The site on MJ0858, an uncharacterized protein from Methanocaldococcus jannaschii, poses a mixed chemical problem. Aliphatic side chains from strand and helix lie alongside arginines, a lysine and an aspartate, so a binder has to cover nonpolar surface without leaving buried charges unpaired. All structures and effects on binding here are computed predictions, not measurements.

Target sequence: MNDKNVEFVATLISILTVKEALNSEMENFVKVRAAIDKRELKDDDKVAIFNINSTTSYQVFFIDKDTNIEELKEEFKKMNVRINYDSEQVLKRYIERLRIQNNSKPISNNNKQ

Starting minibinder, 79 residues: SLFLLGAATVLSIVMKEPDVTPEVVDILFDYAEAKDEKEQIEVIKKLKPDDKKFLLRVLGKYVDQNDYIKDLYDLIKAN

The two are predicted to dock like this:
């Protein structure tokens, strides 16, 4: 029997650089996430910011071209939270965009003959 | 700057449209990441006429509800 009375929904509200996020009301959320992840803060790194059920509760995650959306969904699931479907699609597209940007310049290696 | 609170909303709205193109989606991400209005205008000027019509049609439904959407709508209309 499904019990949907306890499910919370995360909605993506922004994607910022760490620099932008540290100069915002999200500063403490970023620092907490960095401590949890044991991660050094780099200004150009990106964070995805989620609001939980339109409350004052937020979750912040570092993202990059290698981010695994399914692992992120599992992290939310541990908190009894699911990612809003539209938010998930936006985030998937952003991560794809990062991968394309990483490969946008021709790979000019001399193929060894 | 902070939160760019409309950008994820705009992308959620626009990406649901059946006739959206990848190019329009990329332009919306570029717009969201622009540092100032000058860069925003440069990004908006990359839109082809049909893409401008598409965005004005889709976003026009929401201009009274969201300041980010209204600002984007007005910039597209002006450029």
């Amino acid at each position: 029997m499904n019990d949907k009375n306890v499910e919370f929904v995360a909605t993506l509200i922004s994607i910022l650089t760490v620099k932008e996020a540290l100069n915002s009301e999200m500063e403490n959320f970023v620092k907490v996430r960095a401590a949890i992840d044991k991660r050094e803060l780099k200004d150009d790194d990106k964070v995805a910011i989620f609001n939980i059920n339109s409350t004052t509760s937020y979750q912040v995650f570092f993202i990059d071209k290698d981010t695994n959306i399914e692992e992120l969904k599992e992290e939310f699931k541990k908190m009894n939270v699911r990612i809003n479907y539209d938010s998930e699609q936006v985030l998937k597209r952003y991560i794809e965009r990062l991968r394309i940007q990483n490969n946008s310049k021709p790979i000019s290696n001399n193929n060894k003959q | 700057s902070l939160f760019l609170l409309g950008a994820a909303t705009v992308l959620s709205i626009v990406m649901k449209e059946p006739d959206v193109t990848p190019e329009v989606v990329d332009i919306l991400f570029d717009y969201a990441e622009a540092k100032d209005e000058k860069e925003q205008i440069e990004v908006i000027k990359k839109l082809k006429p049909d893409d401008k019509k598409f965005l004005l049609r889709v976003l026009g439904k929401y201009v009274d509800q969201n300041d980010y959407i209204k600002d984007l709508y007005d910039l597209i209309k002006a450029n």

Each trial applies one or more swaps to the template, meaning the best design so far. Swaps are always in the binder.

## Trial 1: positions 8, 12 and 22

Ala8Gly, Ser12Ile and Pro22Gln, applied together, yield a far looser predicted binder. In the template, Ala8 in helix 1 rests against target Leu12 and Ile13, Ser12 grazes target Asp86, Ser87 and Val90, and Pro22 grazes target Arg93. The variant has no reliable placement. Glycine may loosen the helix and isoleucine may crowd the interface, but the effects cannot be separated.

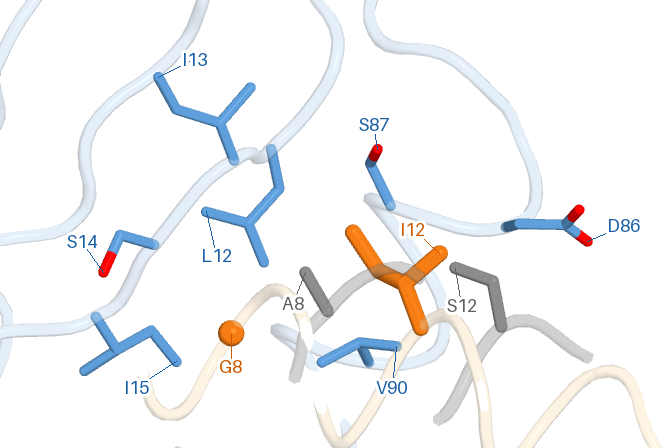
Ala8Gly and Ser12Ile near target Leu12, Ile13, Asp86 and Val90, with old side chains gray, new ones orange and target residues blue. These views use one predicted model apiece and draw its polar contacts as dashes; the discussion ignores those that don't recur across predictions.

## Trial 2: positions 3 and 29

With Phe3His and Phe29Trp in place, predicted binding falls sharply. The template's Phe3 makes a backbone hydrogen bond with target Ser14, while Phe29 in helix 2 lies against target Arg93, Tyr94 and Arg97. No convincing complex emerges after the swaps. The larger indole may not fit, though the histidine could also be responsible.

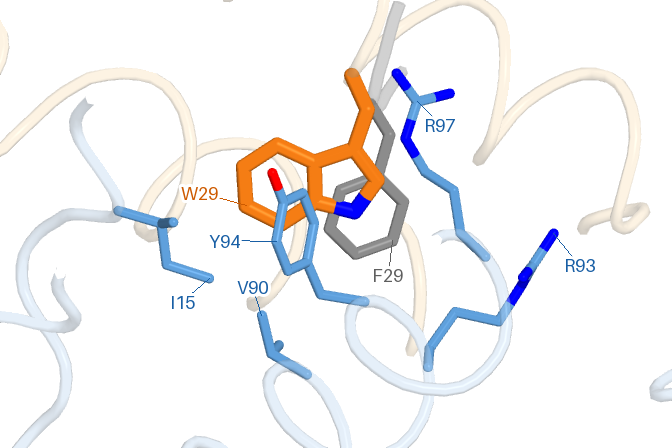
Phe29Trp among target Ile15, Val90, Arg93, Tyr94 and Arg97.

## Trial 3: position 8

Ala8Pro versus the template: the predicted advantage goes to the variant. Proline keeps alanine's contacts with target Leu12 and Ile13 and adds Ser14. It often disrupts helices, but is more easily accommodated near the start of one, as here. Its compact ring plausibly covers more of the target strand while stiffening the binder's backbone. The swap is carried forward.

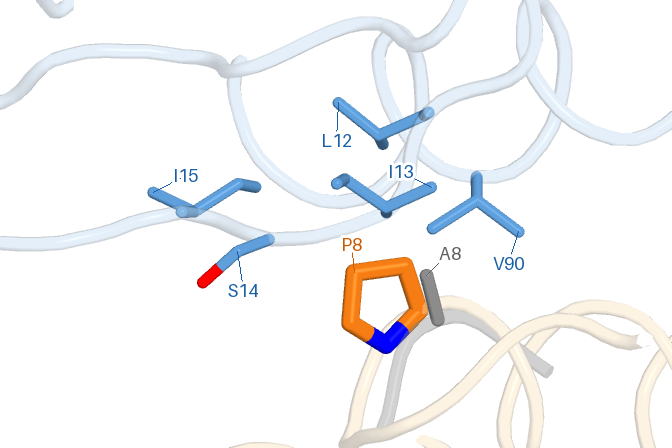
Ala8Pro beside target Leu12, Ile13 and Ser14.

## Trial 4: positions 4, 9 and 11

Applying Leu4Asn, Thr9Glu and Leu11Ile gives a tighter predicted binder. Loop residue 4 gives up a glancing contact with target Ile13, and residue 9 has no lasting contact in either form. Ile11 sits against target Val90 as leucine did, and binder Phe29 now reaches that valine too. Better nonpolar packing is a reasonable guess, although no single swap can take the credit. All three join the template.

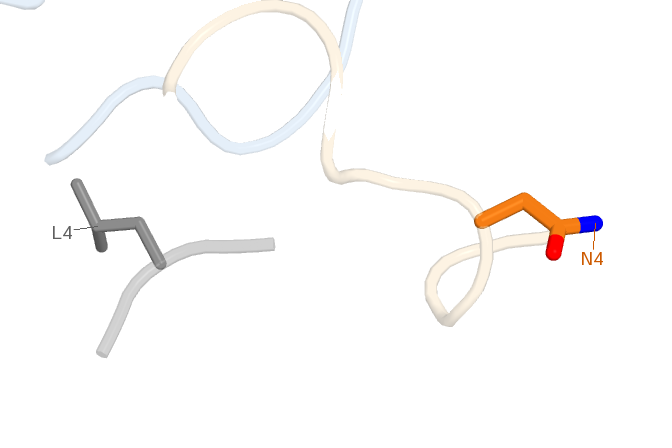
Leu4Asn, with the old binder overlaid on the new pose and no target residue near enough to draw.

## Trial 5: positions 12 and 29

With Ser12Met and Phe29Val, modelled binding drops steeply. Ser12 only brushes target Asp86 and Val90, whereas Phe29 spans target Val90, Arg93, Tyr94 and Arg97. The variant cannot be placed with confidence. Valine is probably too short to replace the ring, and methionine may need more room than serine leaves.

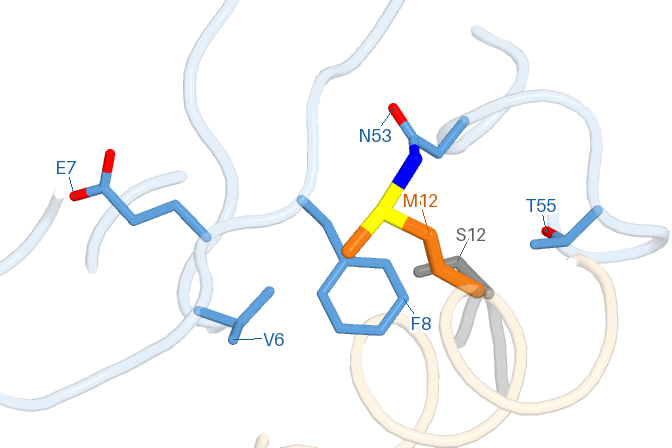
Ser12Met near target Val6, Glu7, Phe8, Asn53 and Thr55, with the old binder overlaid on the new pose.

## Trial 6: positions 2, 5 and 15

Leu2Asn, Leu5Ala and Met15Gln against the template: a large predicted advantage to the template. Leu5 had packed against target Ile13, and Met15 against target Gln89, Val90 and Arg93, but their replacements only skim those residues. Binder Pro8 also loses target Ile13, and binder Glu33 loses its salt bridge to target Arg97. Residue 2, previously free, gains a backbone hydrogen bond with target Glu20, apparently too little to offset these losses.

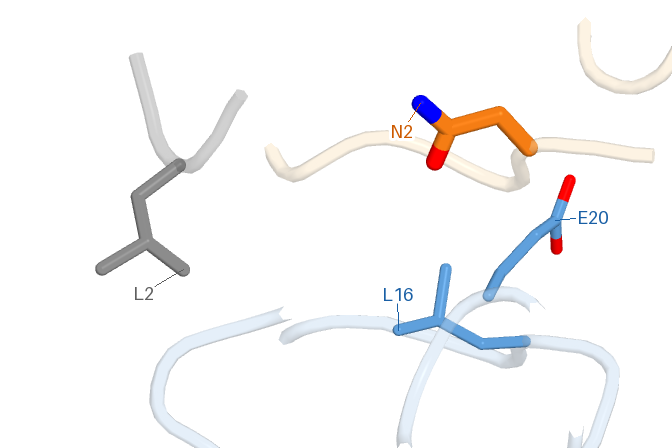
Leu2Asn near target Leu16 and Glu20, with the old binder overlaid on the new pose.

## Trial 7: positions 26 and 30

Asp26Gln and Asp30Gln produce a binder expected to be much looser. Both aspartates in helix 2 form salt bridges with target Arg97, and Asp26 also pairs with target Arg93. The variant binds in a different modelled pose, with Gln26 against target Ile36 and Gln30 lacking a steady partner. Glutamine can hydrogen bond but is neutral, which suggests that negative charge helps hold this helix over the arginines.

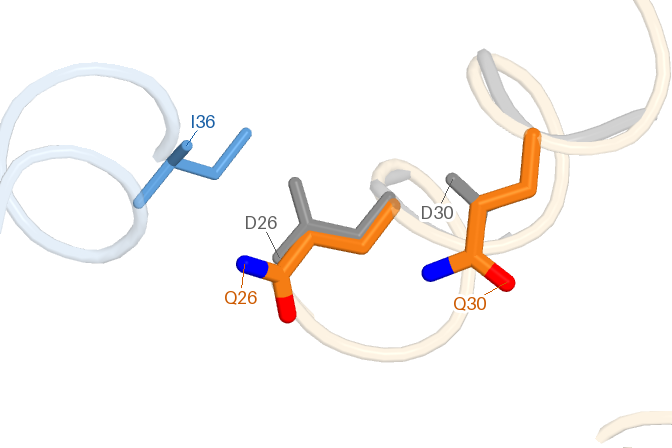
Asp26Gln and Asp30Gln with target Ile36, the old binder overlaid on the new pose.

## Trial 8: positions 22 and 50

With Pro22Asp and Asp50Lys in place, predicted binding rises. Residue 22 in helix 2 keeps its backbone hydrogen bond with target Arg93, and residue 50 in helix 4 has no steady contact before or after. The contacts do not explain the gain, though another carboxylate near an arginine could help electrostatically. Both swaps are kept.

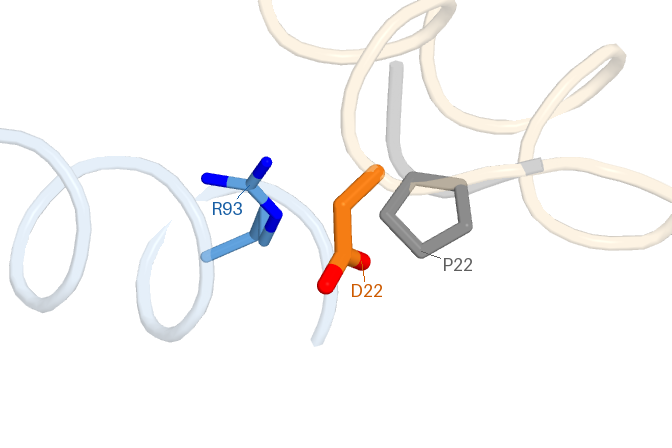
Pro22Asp beside target Arg93.

## Trial 9: position 8

Pro8Phe versus the template: the prediction favors the template. Phenylalanine retains target Leu12, Ile13 and Ser14 and extends to Ile15 and Val90. However, binder Lys16 stops packing against target Asp86, and binder Glu33 loses its links to target Lys46 and Tyr94. The bulky ring may shift the binder, buying local contact at the expense of polar pairs elsewhere.

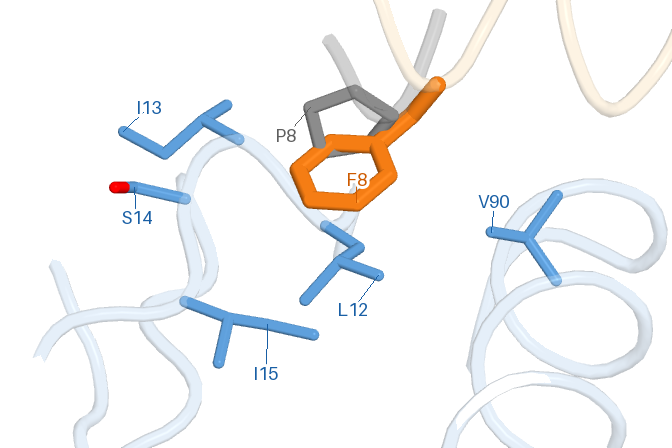
Pro8Phe among target Leu12, Ile13, Ser14, Ile15 and Val90.

## Trial 10: positions 8 and 29

Pro8Met and Phe29Glu together yield a far weaker predicted binder. The template has Pro8 on the target strand and Phe29 on the target helix, while the variant finds no dependable pose. Changing both packing points may remove too much support, but this trial cannot divide the blame.

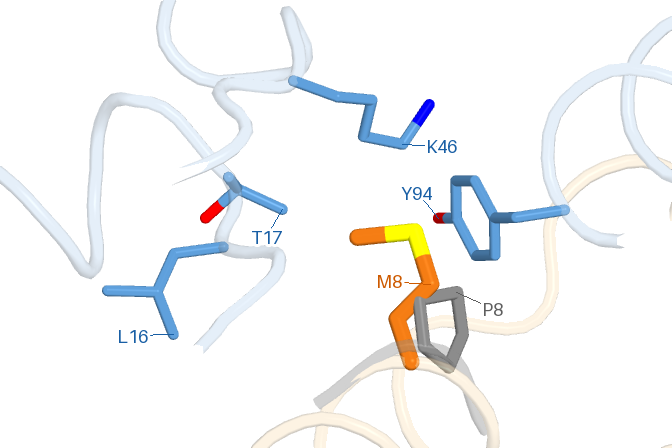
Pro8Met near target Leu16, Thr17, Lys46 and Tyr94, with the old binder overlaid on the new pose.

## Trial 11: positions 5, 12 and 15

With Leu5Ala, Ser12Ala and Met15Gln, computed binding falls. Residue 5 loses its light touch on target Ile13, while Ala12 grazes the same residues as serine. Gln15 keeps target Gln89 but not Val90 or Arg93, and binder Val25 also leaves that arginine. Reduced nonpolar coverage may outweigh a new salt bridge between binder Asp22 and target Arg93.

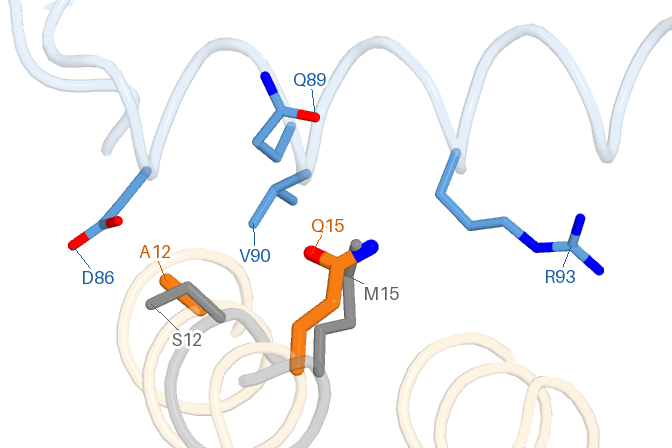
Met15Gln and Ser12Ala facing target Asp86, Gln89, Val90 and Arg93.

## Trial 12: positions 2, 13 and 15

Leu2Asn, Ile13Leu and Met15Gln against the template: the template leads in predicted binding. Leu2, which in this template lies against target Ser14 and Met26, loses both as asparagine. Binder residue 13 has no steady contact either way. Gln15 hydrogen bonds to the backbone of target Gln89 and Val90 but gives up Arg93, and binder Asp26 loses its bonds to target Arg97. Any of these losses could contribute.

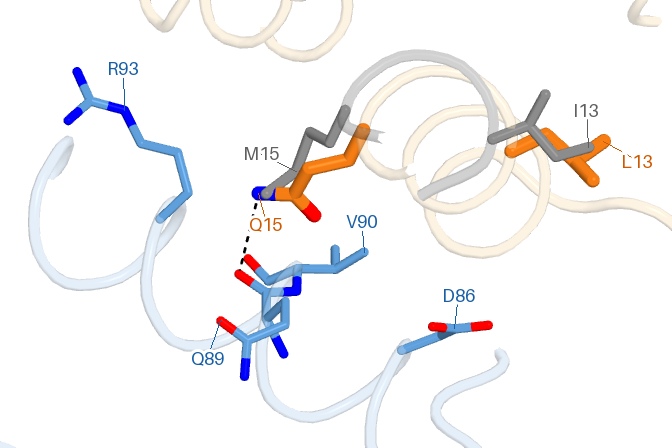
Met15Gln and Ile13Leu with target Asp86, Gln89, Val90 and Arg93.

## Trial 13: positions 15 and 65

Met15Gln and Gln65Glu, applied to the template, give a much looser predicted binder. Gln15 engages only target Gln89, abandoning Val90 and Arg93, and binder Asp22 and Val25 lose contacts with that arginine too. Residue 65 in helix 4 has no steady partner in either form. The visible losses cluster near position 15, but an indirect effect of the added charge remains possible.

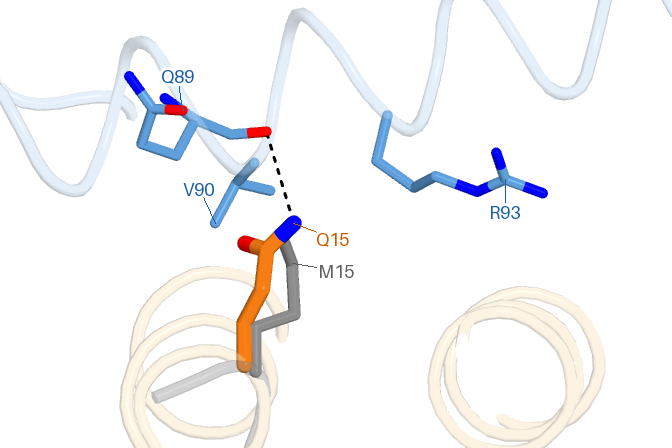
Met15Gln beside target Gln89, Val90 and Arg93.

## Trial 14: position 29

With Phe29Glu alone, predicted binding falls a long way. The ring's contacts with target Val90, Arg93, Tyr94 and Arg97 give way to no trustworthy complex. An acid might look attractive beside two arginines, but arginine also offers a hydrocarbon stem and a flat guanidinium face. These, with the valine and tyrosine, appear to call for an aromatic partner.

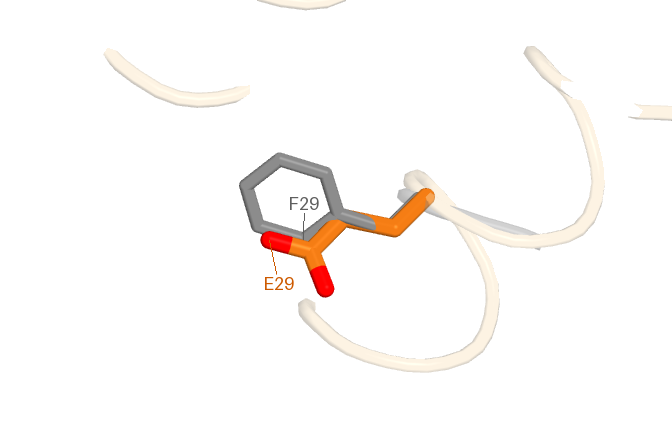
Phe29Glu, with the old binder overlaid on the new pose and no target residue near enough to draw.

## Trial 15: positions 12, 15 and 75

Ser12Ala, Met15Gln and Leu75Ile versus the template: roughly a tie in predicted binding, so the template stays. Residue 12 still grazes target Asp86 and Val90, and residue 75 in helix 5 remains without a steady contact. Gln15 trades some packing for hydrogen bonds to the backbone of target Gln89 and Val90. Binder Asp22 gains a salt bridge to target Arg93 as Asp26 loses one to target Arg97. Glutamine is thus tolerable in this combination, although similar contacts accompany a loss in trial 12.

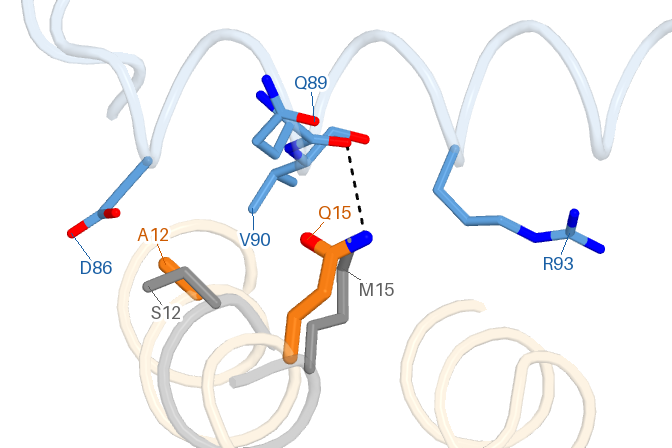
Met15Gln and Ser12Ala near target Asp86, Gln89, Val90 and Arg93.

## Trial 16: position 2

Leu2Asn on its own yields a binder predicted to be about equivalent to the template, and is not kept. Residue 2 moves from target Ser14 and Met26 to target Ile13, which binder Leu5 now also covers, while binder Asp26 loses its salt bridge to target Arg97. The loop seems able to rearrange, so this swap alone is unlikely to explain trials 6 and 12.

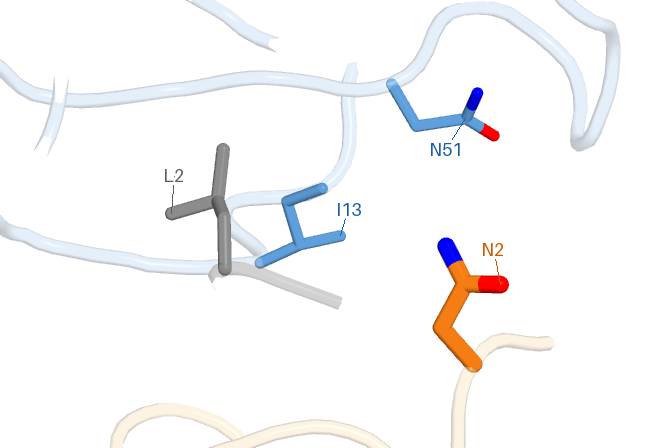
Leu2Asn near target Ile13 and Asn51, with the old binder overlaid on the new pose.

## Trial 17: position 8

With Pro8Ala in place, modelled binding falls. Alanine holds target Leu12 but loses Ile13 and Ser14. Binder Lys16 also loses its packing against target Asp86, and Glu33 its salt bridge to target Lys46. This reversal agrees with trial 3: proline seems to fill the space better than alanine without the bulk of phenylalanine.

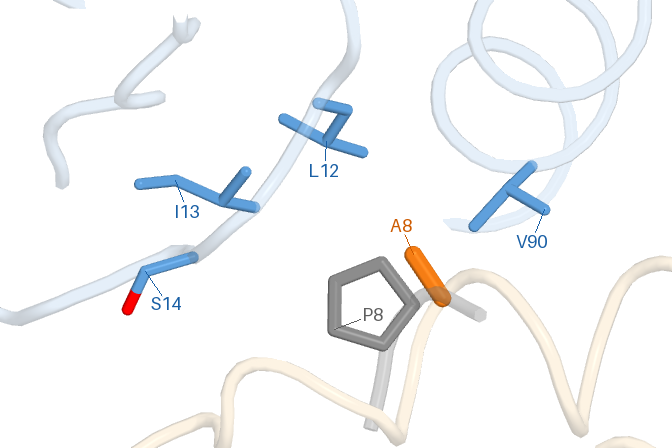
Pro8Ala beside target Leu12, Ile13, Ser14 and Val90.

## The resulting design

The best design is the one from trial 8, carrying Leu4Asn, Ala8Pro, Thr9Glu, Leu11Ile, Pro22Asp and Asp50Lys. It is predicted to bind far better than the start, with moderate confidence in the modelled interface.

Final sequence: SLFNLGAPEVISIVMKEPDVTDEVVDILFDYAEAKDEKEQIEVIKKLKPKDKKFLLRVLGKYVDQNDYIKDLYDLIKAN

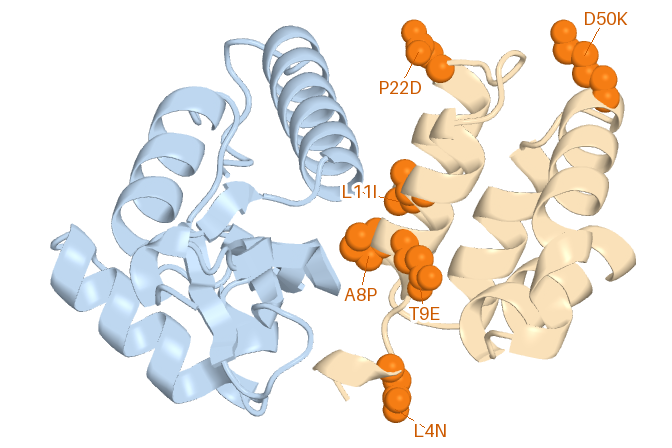
The final complex, with the target pale blue, the binder pale orange and side chains that differ from the start as orange spheres.

On binder helix 1, the predictions favor close nonpolar packing. Proline at position 8 suits target Leu12, Ile13 and Ser14 better than alanine or phenylalanine does. Ile11 and Met15 cover target Val90, with Lys16 pairing with target Asp86. Methionine is the safer choice at 15: glutamine, never tested alone, ties once and otherwise appears in poorer designs. The preceding loop is more forgiving, at least at position 2.

On helix 2, they favor phenylalanine at 29, set against target Val90, Tyr94 and the arginines, and flanked by acids. Binder Asp26, Asp30 and Glu33 between them pair with target Arg93, Arg97 and Lys46, while Asp22 and Val25 add contacts with target Arg93. The predictions argue against neutralizing binder positions 26 and 30 together, or putting glutamate at 29. Valine and tryptophan there also fare badly, though only in combination with other swaps. The favored arrangement is a phenyl ring against the target's arginines, with negative charge around it.